# Mutating a minibinder against a *C. elegans* hydrolase

The target is the probable 5-hydroxyisourate hydrolase R09H10.3 from *Caenorhabditis elegans*.

Target sequence: AVPTASISAHVLDISGGSPAGGVQILAYIQQNDDWTKIGSEFTQDNGRVDWVSPDFTLIPGTYRLVYITEPYYKAKNVESFYPYVEVVFNIRDATQHYHVPLTLSPWGYSTYRGS

Starting binder: LRFLSERRWRLDGFHIFAFEWELDDGNRVKVRFGYNDADFDYEDFDDDAGIFTVHFSFRVGGRLAPVVLSFKDTEDFSPDDVKDRAQRAIRRHQ

Backbone model:
């Protein structure tokens, strides 16, 4: 199938050695120096969200994903340093698929924007 | 600052790395990061694609030291580059 233009995400708990399911991801686009909310999805058991903003047609612009990570660790009785993680990125070609994974630990993380 | 160990493994298609140091005050710092080769399709790369950041925090003395490392071209970086930059950042906090 031809990939649909979209933003997907993936959360891996690399300290616990598993995908991170049930993590809320909020999605925003920048409009007039404000953030407009365009989505709110939870990661599946495999740590993925196939489309962070399923009701929003992508346009060129600056986007922000907010991974609500603290409740995930609280449910495990693990103290974490980050209440949430933000990733800000530009989309110039809104016809393509973009993937924004997060490898997560209680006191650190890494992320990148891929396609 | 003393480098203690390096671990490498795979998880769900990601290459995962963990580095650990011991600080002069006896505290330890771990830096973990990971990436999936399949996400770095070179032919789809644009100006903002491949921006890679590694975040970690550690205790030094009586305070917390957050660090952010940024890499703008992840096709050409190596885990050794992350290690070198993390080590330099840790030293600056001592």
């Amino acid at each position: 199938a031809v990939p649909t233009a979209s933003i997907s995400a993936h959360v891996l708990d690399i300290s616990g050695g598993s995908p991170a399911g049930g993590v809320q991801i909020l999605a925003y686009i920048q409009q007039n120096d404000d953030w407009t909310k365009i989505g709110s999805e939870f990661t599946q058991d495999n740590g993925r969200v196939d489309w962070v903003s399923p009701d929003f047609t992508l346009i060129p612009g600056t986007y922000r994903l907010v991974y609500i990570t603290e409740p995930y660790y609280k449910a495990k009785n693990v103290e974490s340093f980050y209440p949430y993680v933000e990733v800000v990125f530009n989309i110039r070609d809104a016809t393509q698929h973009y993937h924004v994974p997060l490898t997560l630990s209680p006191w650190g993380y890494s992320t990148y924007r891929g396609s | 600052l003393r480098f203690l160990s390096e671990r490498r493994w795979r998880l769900d298609g990601f290459h995962i790395f963990a580095f650990e140091w011991e600080l002069d005050d006896g505290n330890r710092v771990k830096v973990r990061f990971g990436y999936n080769d399949a996400d770095f399709d070179y032919e789809d790369f644009d100006d903002d694609a491949g921006i890679f950041t590694v975040h970690f925090s550690f205790r030094v003395g009586g305070r917390l030291a957050p660090v952010v490392l940024s890499f703008k071209d992840t096709e050409d970086f190596s885990p050794d580059d992350v290690k070198d930059r993390a080590q330099r950042a840790i030293r600056r906090h001592q």

Every structure and outcome here comes from computation, not from an assay.

## Design 1

What does Y35I+D48K+H55I do to the starting binder, our first working design?

Prediction: It is strongly deleterious. The mutations remove rings that lie against target Y112 and Y109 and reverse a charge paired with target R92. The complex cannot be modelled reliably, and no single mutation can be blamed.

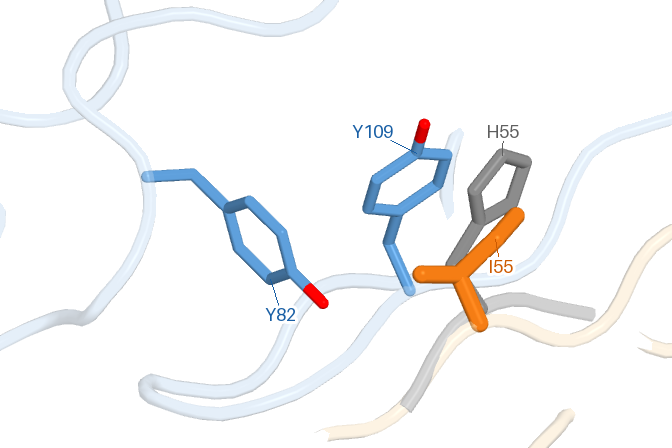
Binder H55I, with the old side chain gray and the new one orange, beside target Y82 and Y109 in blue. Here and below, any dashes link polar atoms that lie close in one sampled model; the text goes by what most predictions agree on, which may be fewer bonds.

## Design 2

What does adding a hydroxyl through F56Y do?

Prediction: The effect is neutral. Either ring only grazes target Y82, W107 and G108, so the hydroxyl probably has little to engage. The binder keeps F56.

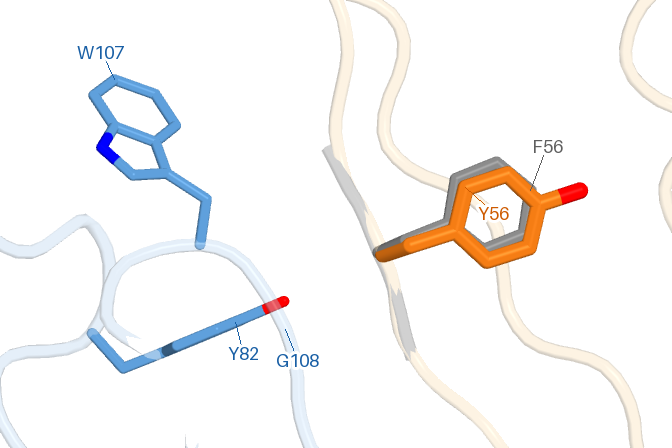
Binder F56Y near target Y82, W107 and G108.

## Design 3

How does F33T+H55W fare?

Prediction: The pair is strongly deleterious. Binder T33 gains a hydrogen bond to target S110, and binder W55 keeps histidine's contacts with target Y109. However, binder G34 and D39 lose backbone hydrogen bonds to target S110 and S115, suggesting poorer alignment of the chains.

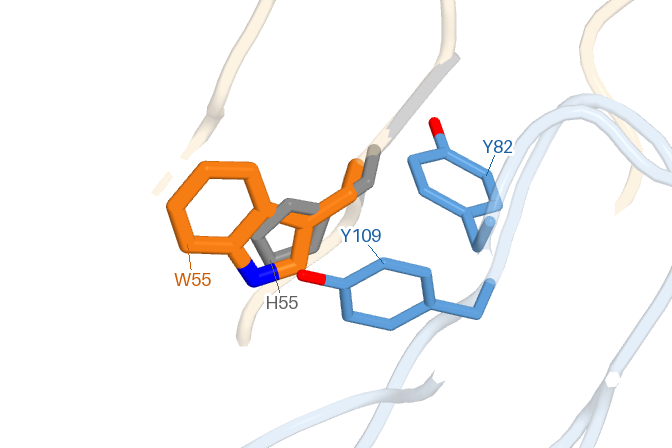
Binder H55W beside target Y82 and Y109.

## Design 4

What about H55W alone?

Prediction: It is deleterious. Contacts with target Y109 persist, but binder D48 loses its salt bridge to target R92, and binder L64 leaves target W107. The larger ring may shift the binder. Design 3 fares worse, implying that F33T adds a cost there.

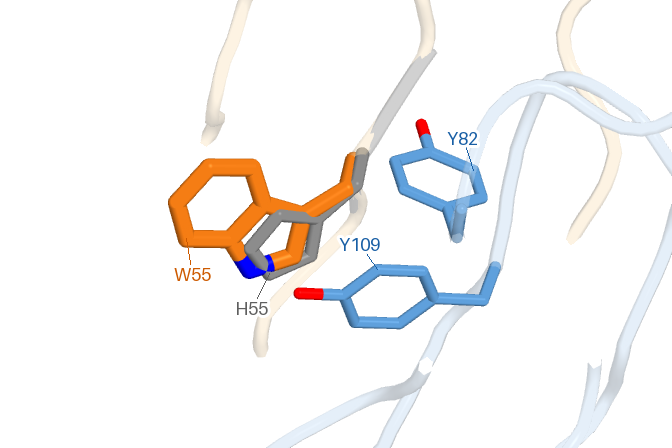
Binder H55W with target Y82 and Y109.

## Design 5

What happens with H55A?

Prediction: This mutation is beneficial and enters the working design. Alanine gives up the side-chain hydrogen bond to target Y109 but keeps the packing and backbone pairing, while the backbone of binder F56 gains a hydrogen bond to target Y82. A small side chain may let the strands settle together.

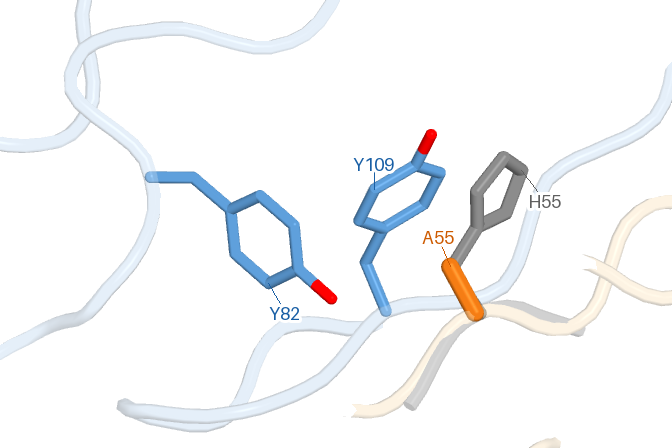
Binder H55A beside target Y82 and Y109.

## Design 6

How does the working design respond to D48N+F52W+T53L?

Prediction: The combination is deleterious. Binder N48 forms hydrogen bonds to target R113 and G114, while binder W52 and L53 add packing against target R113 and T111. The bond from binder F56 to target Y82 disappears, but the contacts do not clearly explain the decline.

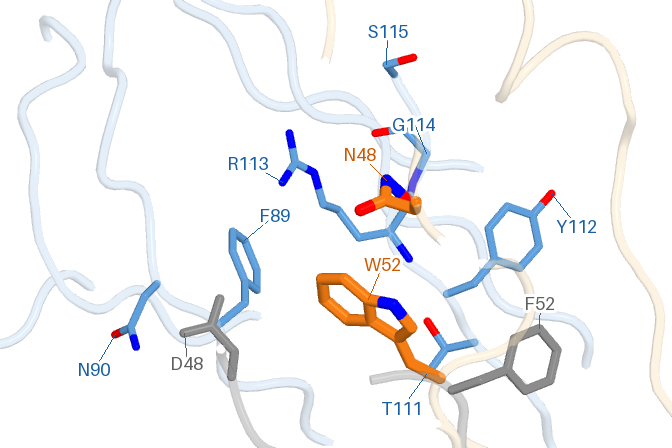
Binder F52W and D48N near target N90, T111, Y112 and R113.

## Design 7

What follows from L11N?

Prediction: The change is deleterious. Leucine nestles among target L12, I14, G17 and S18, whereas asparagine keeps only G17, hydrogen bonding to its backbone. That polar bond probably cannot replace the lost hydrophobic packing.

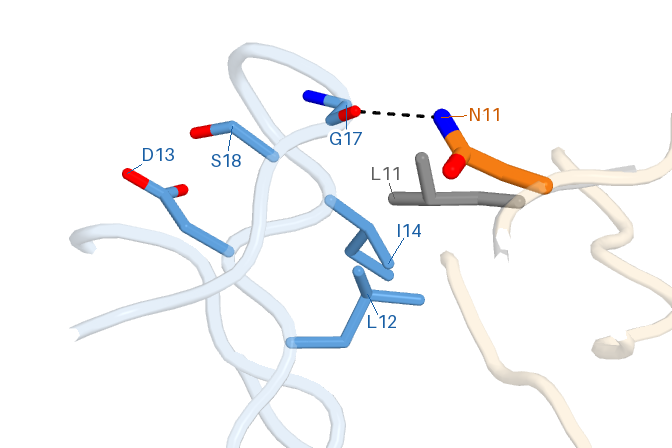
Binder L11N among target L12, I14, G17 and S18.

## Design 8

What does A55R do?

Prediction: It is strongly deleterious. Arginine adds a hydrogen bond to target Y109, but binder F56 loses its bond to target Y82, and binder S57 loses packing with target F81 and backbone pairing with target W107. The long side chain may pry this stretch of strand away.

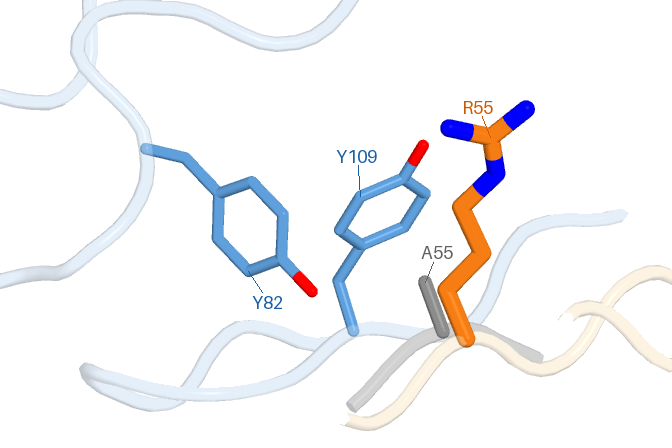
Binder A55R beside target Y82 and Y109.

## Design 9

How does lengthening an acid through D39E play out?

Prediction: The result is deleterious. Aspartate hydrogen bonds to target Y112, pairs its backbone with target S115, and touches target H99 and G114. Glutamate retains only the H99 contact. Since the charge is unchanged, length probably matters here.

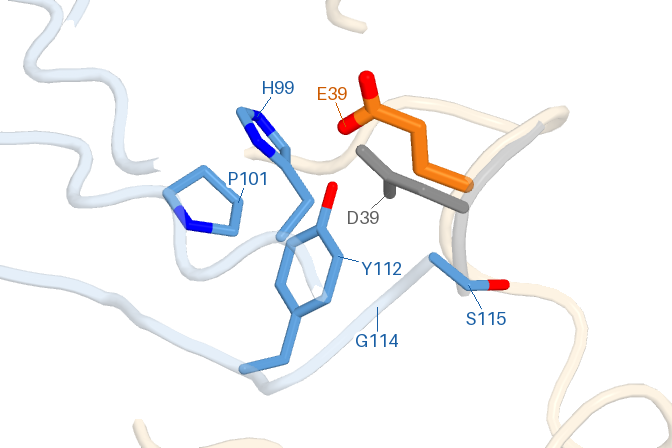
Binder D39E near target H99, Y112, G114 and S115.

## Design 10

What is the effect of G34Y?

Prediction: This one is strongly deleterious, leaving no reliable model of the complex. Glycine's backbone hydrogen bonds to target S110, and that close approach probably leaves no room for a ring.

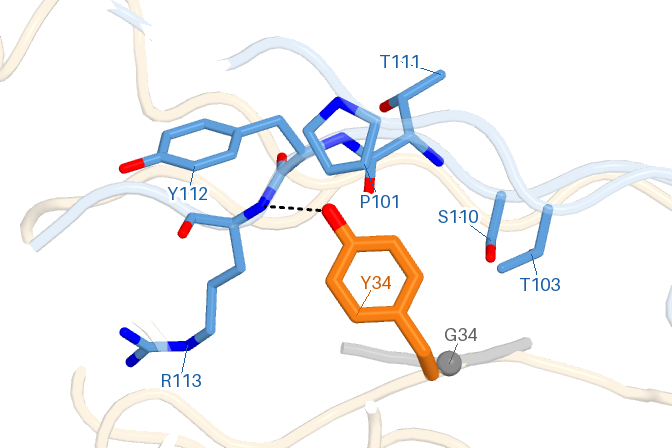
Binder G34Y near target P101, T103, S110 and Y112.

## Design 11

What happens with A55R+S57A?

Prediction: Together they are neutral, and neither is kept. Binder R55 again hydrogen bonds to target Y109. Binder A57 lacks serine's bond to target Y82, but lies against target F81 and W107 and holds the backbone pairing lost in design 8. S57A thus appears to offset the arginine's cost.

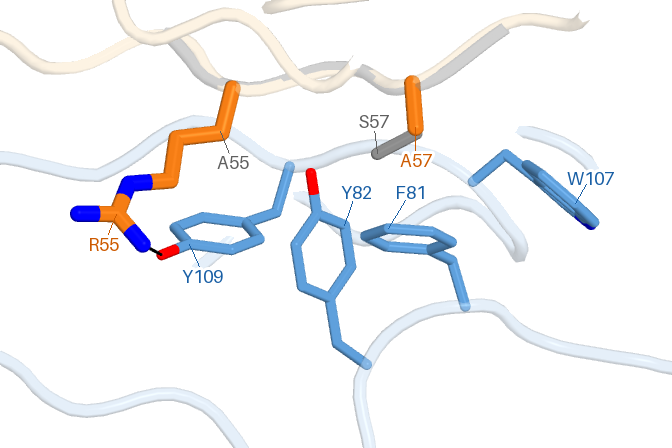
Binder A55R and S57A with target F81, Y82, W107 and Y109.

## Design 12

How does A55G compare with the working design?

Prediction: It is neutral, so alanine stays. Glycine loses the packing against target Y109 but preserves the backbone pairing, suggesting that this packing matters less than being small.

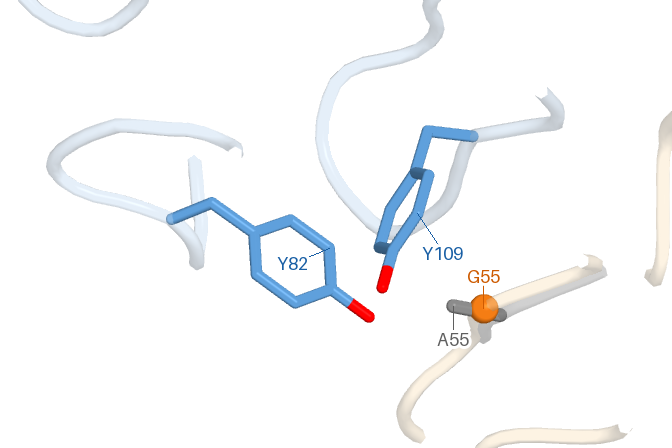
Binder A55G beside target Y82 and Y109.

## Design 13

What does R32I+S57F do?

Prediction: The outcome is neutral, and neither mutation is kept. Binder I32 stays on target I14 and trades target S15 for W107. Binder F57 replaces a hydrogen bond to target Y82 with packing. Losses elsewhere, including binder L11's contact with target I14, may cancel any gain.

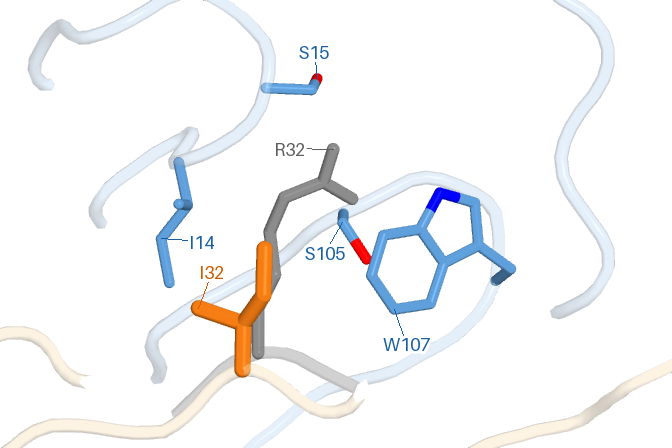
Binder R32I near target I14, S15, S105 and W107.

## Design 14

How does I16V+A55R fare?

Prediction: The pair is strongly deleterious. Binder V16 still touches target I14, and binder R55 bonds to target Y109, but binder F56 and P66 lose contacts with target Y82 and F81. Design 8 suggests that arginine alone could account for the decline.

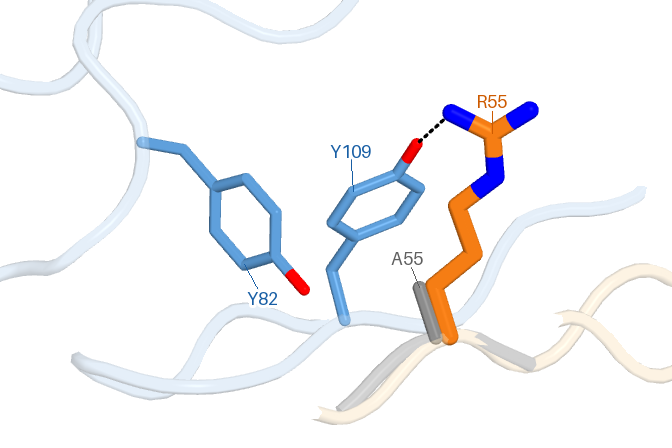
Binder A55R with target Y82 and Y109.

## Design 15

What follows from D47P+S57A?

Prediction: The pair is beneficial and joins H55A in the working design. Binder A57 trades serine's hydrogen bond to target Y82 for packing against target W107, and binder R59 gains a salt bridge to target E79. A methyl group plausibly suits this aromatic patch, as design 11 suggests. Binder D47 only brushes target R92 and its replacement makes no lasting contact, but proline could contribute by stiffening the loop.

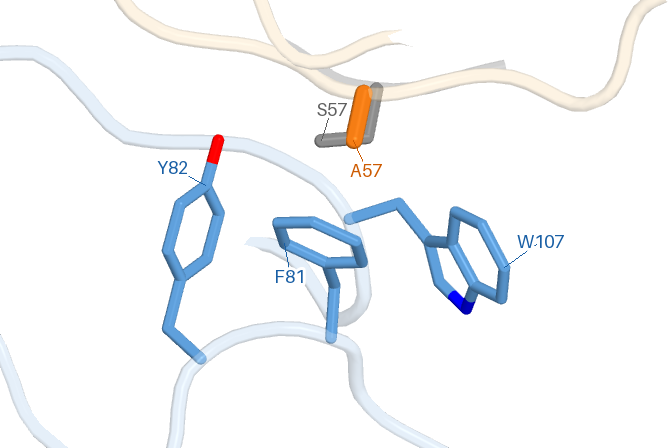
Binder S57A among target F81, Y82 and W107.

## Design 16

What is the effect of F40I+F45P+F52L?

Prediction: The set is neutral and is not kept. Binder I40 and L52 still rest against target Y112, so aliphatic side chains seem able to stand in for the rings. Binder position 45 goes from no lasting contact to merely skimming target R92.

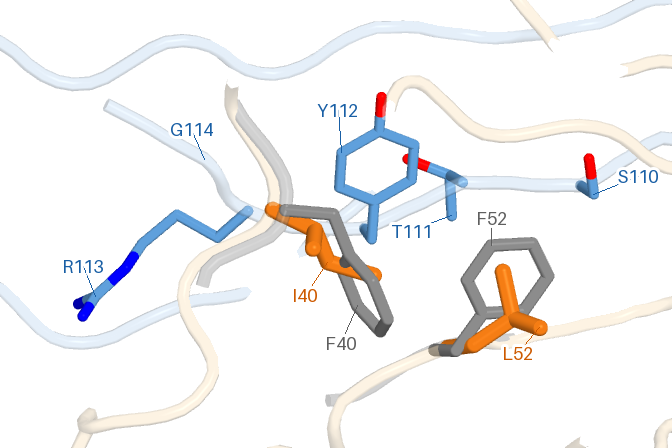
Binder F52L and F40I near target S110, Y112 and R113.

## Design 17

What happens with G50N+L64I+D73L?

Prediction: The combination is beneficial, and all three enter the working design. Two previously unengaged loop positions now reach the target: binder N50 pairs its backbone with target R113, and binder L73 lays a hydrophobic side chain against target Y112. Binder I64 keeps leucine's contacts with target F81 and W107. The individual contributions cannot be separated.

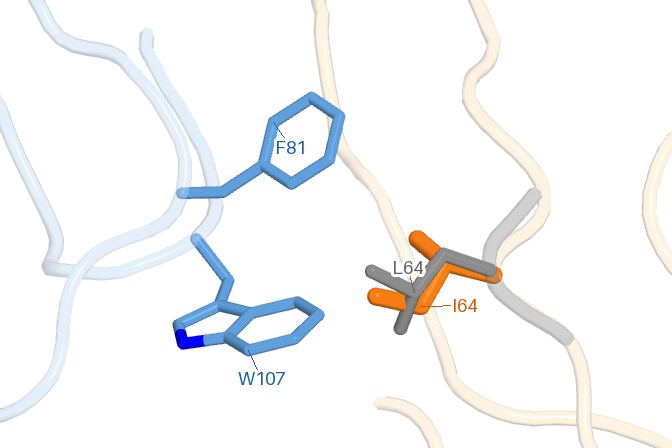
Binder L64I beside target F81 and W107.

## What the predictions favor

Design 17 is the best overall and is predicted to be far better than the start. It carries D47P+G50N+H55A+S57A+L64I+D73L.

Final binder: LRFLSERRWRLDGFHIFAFEWELDDGNRVKVRFGYNDADFDYEDFDPDANIFTVAFAFRVGGRIAPVVLSFKLTEDFSPDDVKDRAQRAIRRHQ

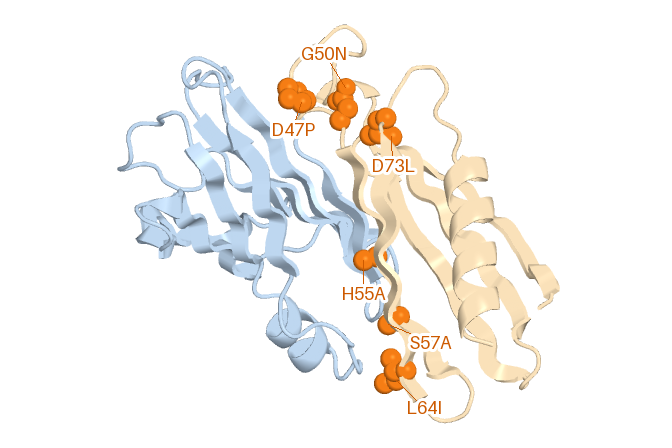
The final complex, with the target pale blue, the binder pale orange, and side chains that differ from the start as orange spheres.

The predictions favor a binder strand whose positions 53, 55 and 57 pair backbone to backbone with target T111, Y109 and W107. Binder position 55 does best with alanine or glycine. Alanine suits binder position 57, where it joins binder I64 against the rings of target F81 and W107.

Around that strand, they favor hydrophobic cover: binder L11, F14 and I16 over the patch around target L12 and I14, and binder Y35, F52 and L73 around target Y112. Binder G34 allows a close backbone approach, and binder D39 supplies a short acid for hydrogen bonding.

In the binder, they disfavor bulk at 34 or 55, asparagine at 11 and glutamate at 39. Arginine at 55 is tolerated only alongside S57A. Across these designs, extra side-chain hydrogen bonds appear less valuable than intact backbone pairing and hydrophobic packing.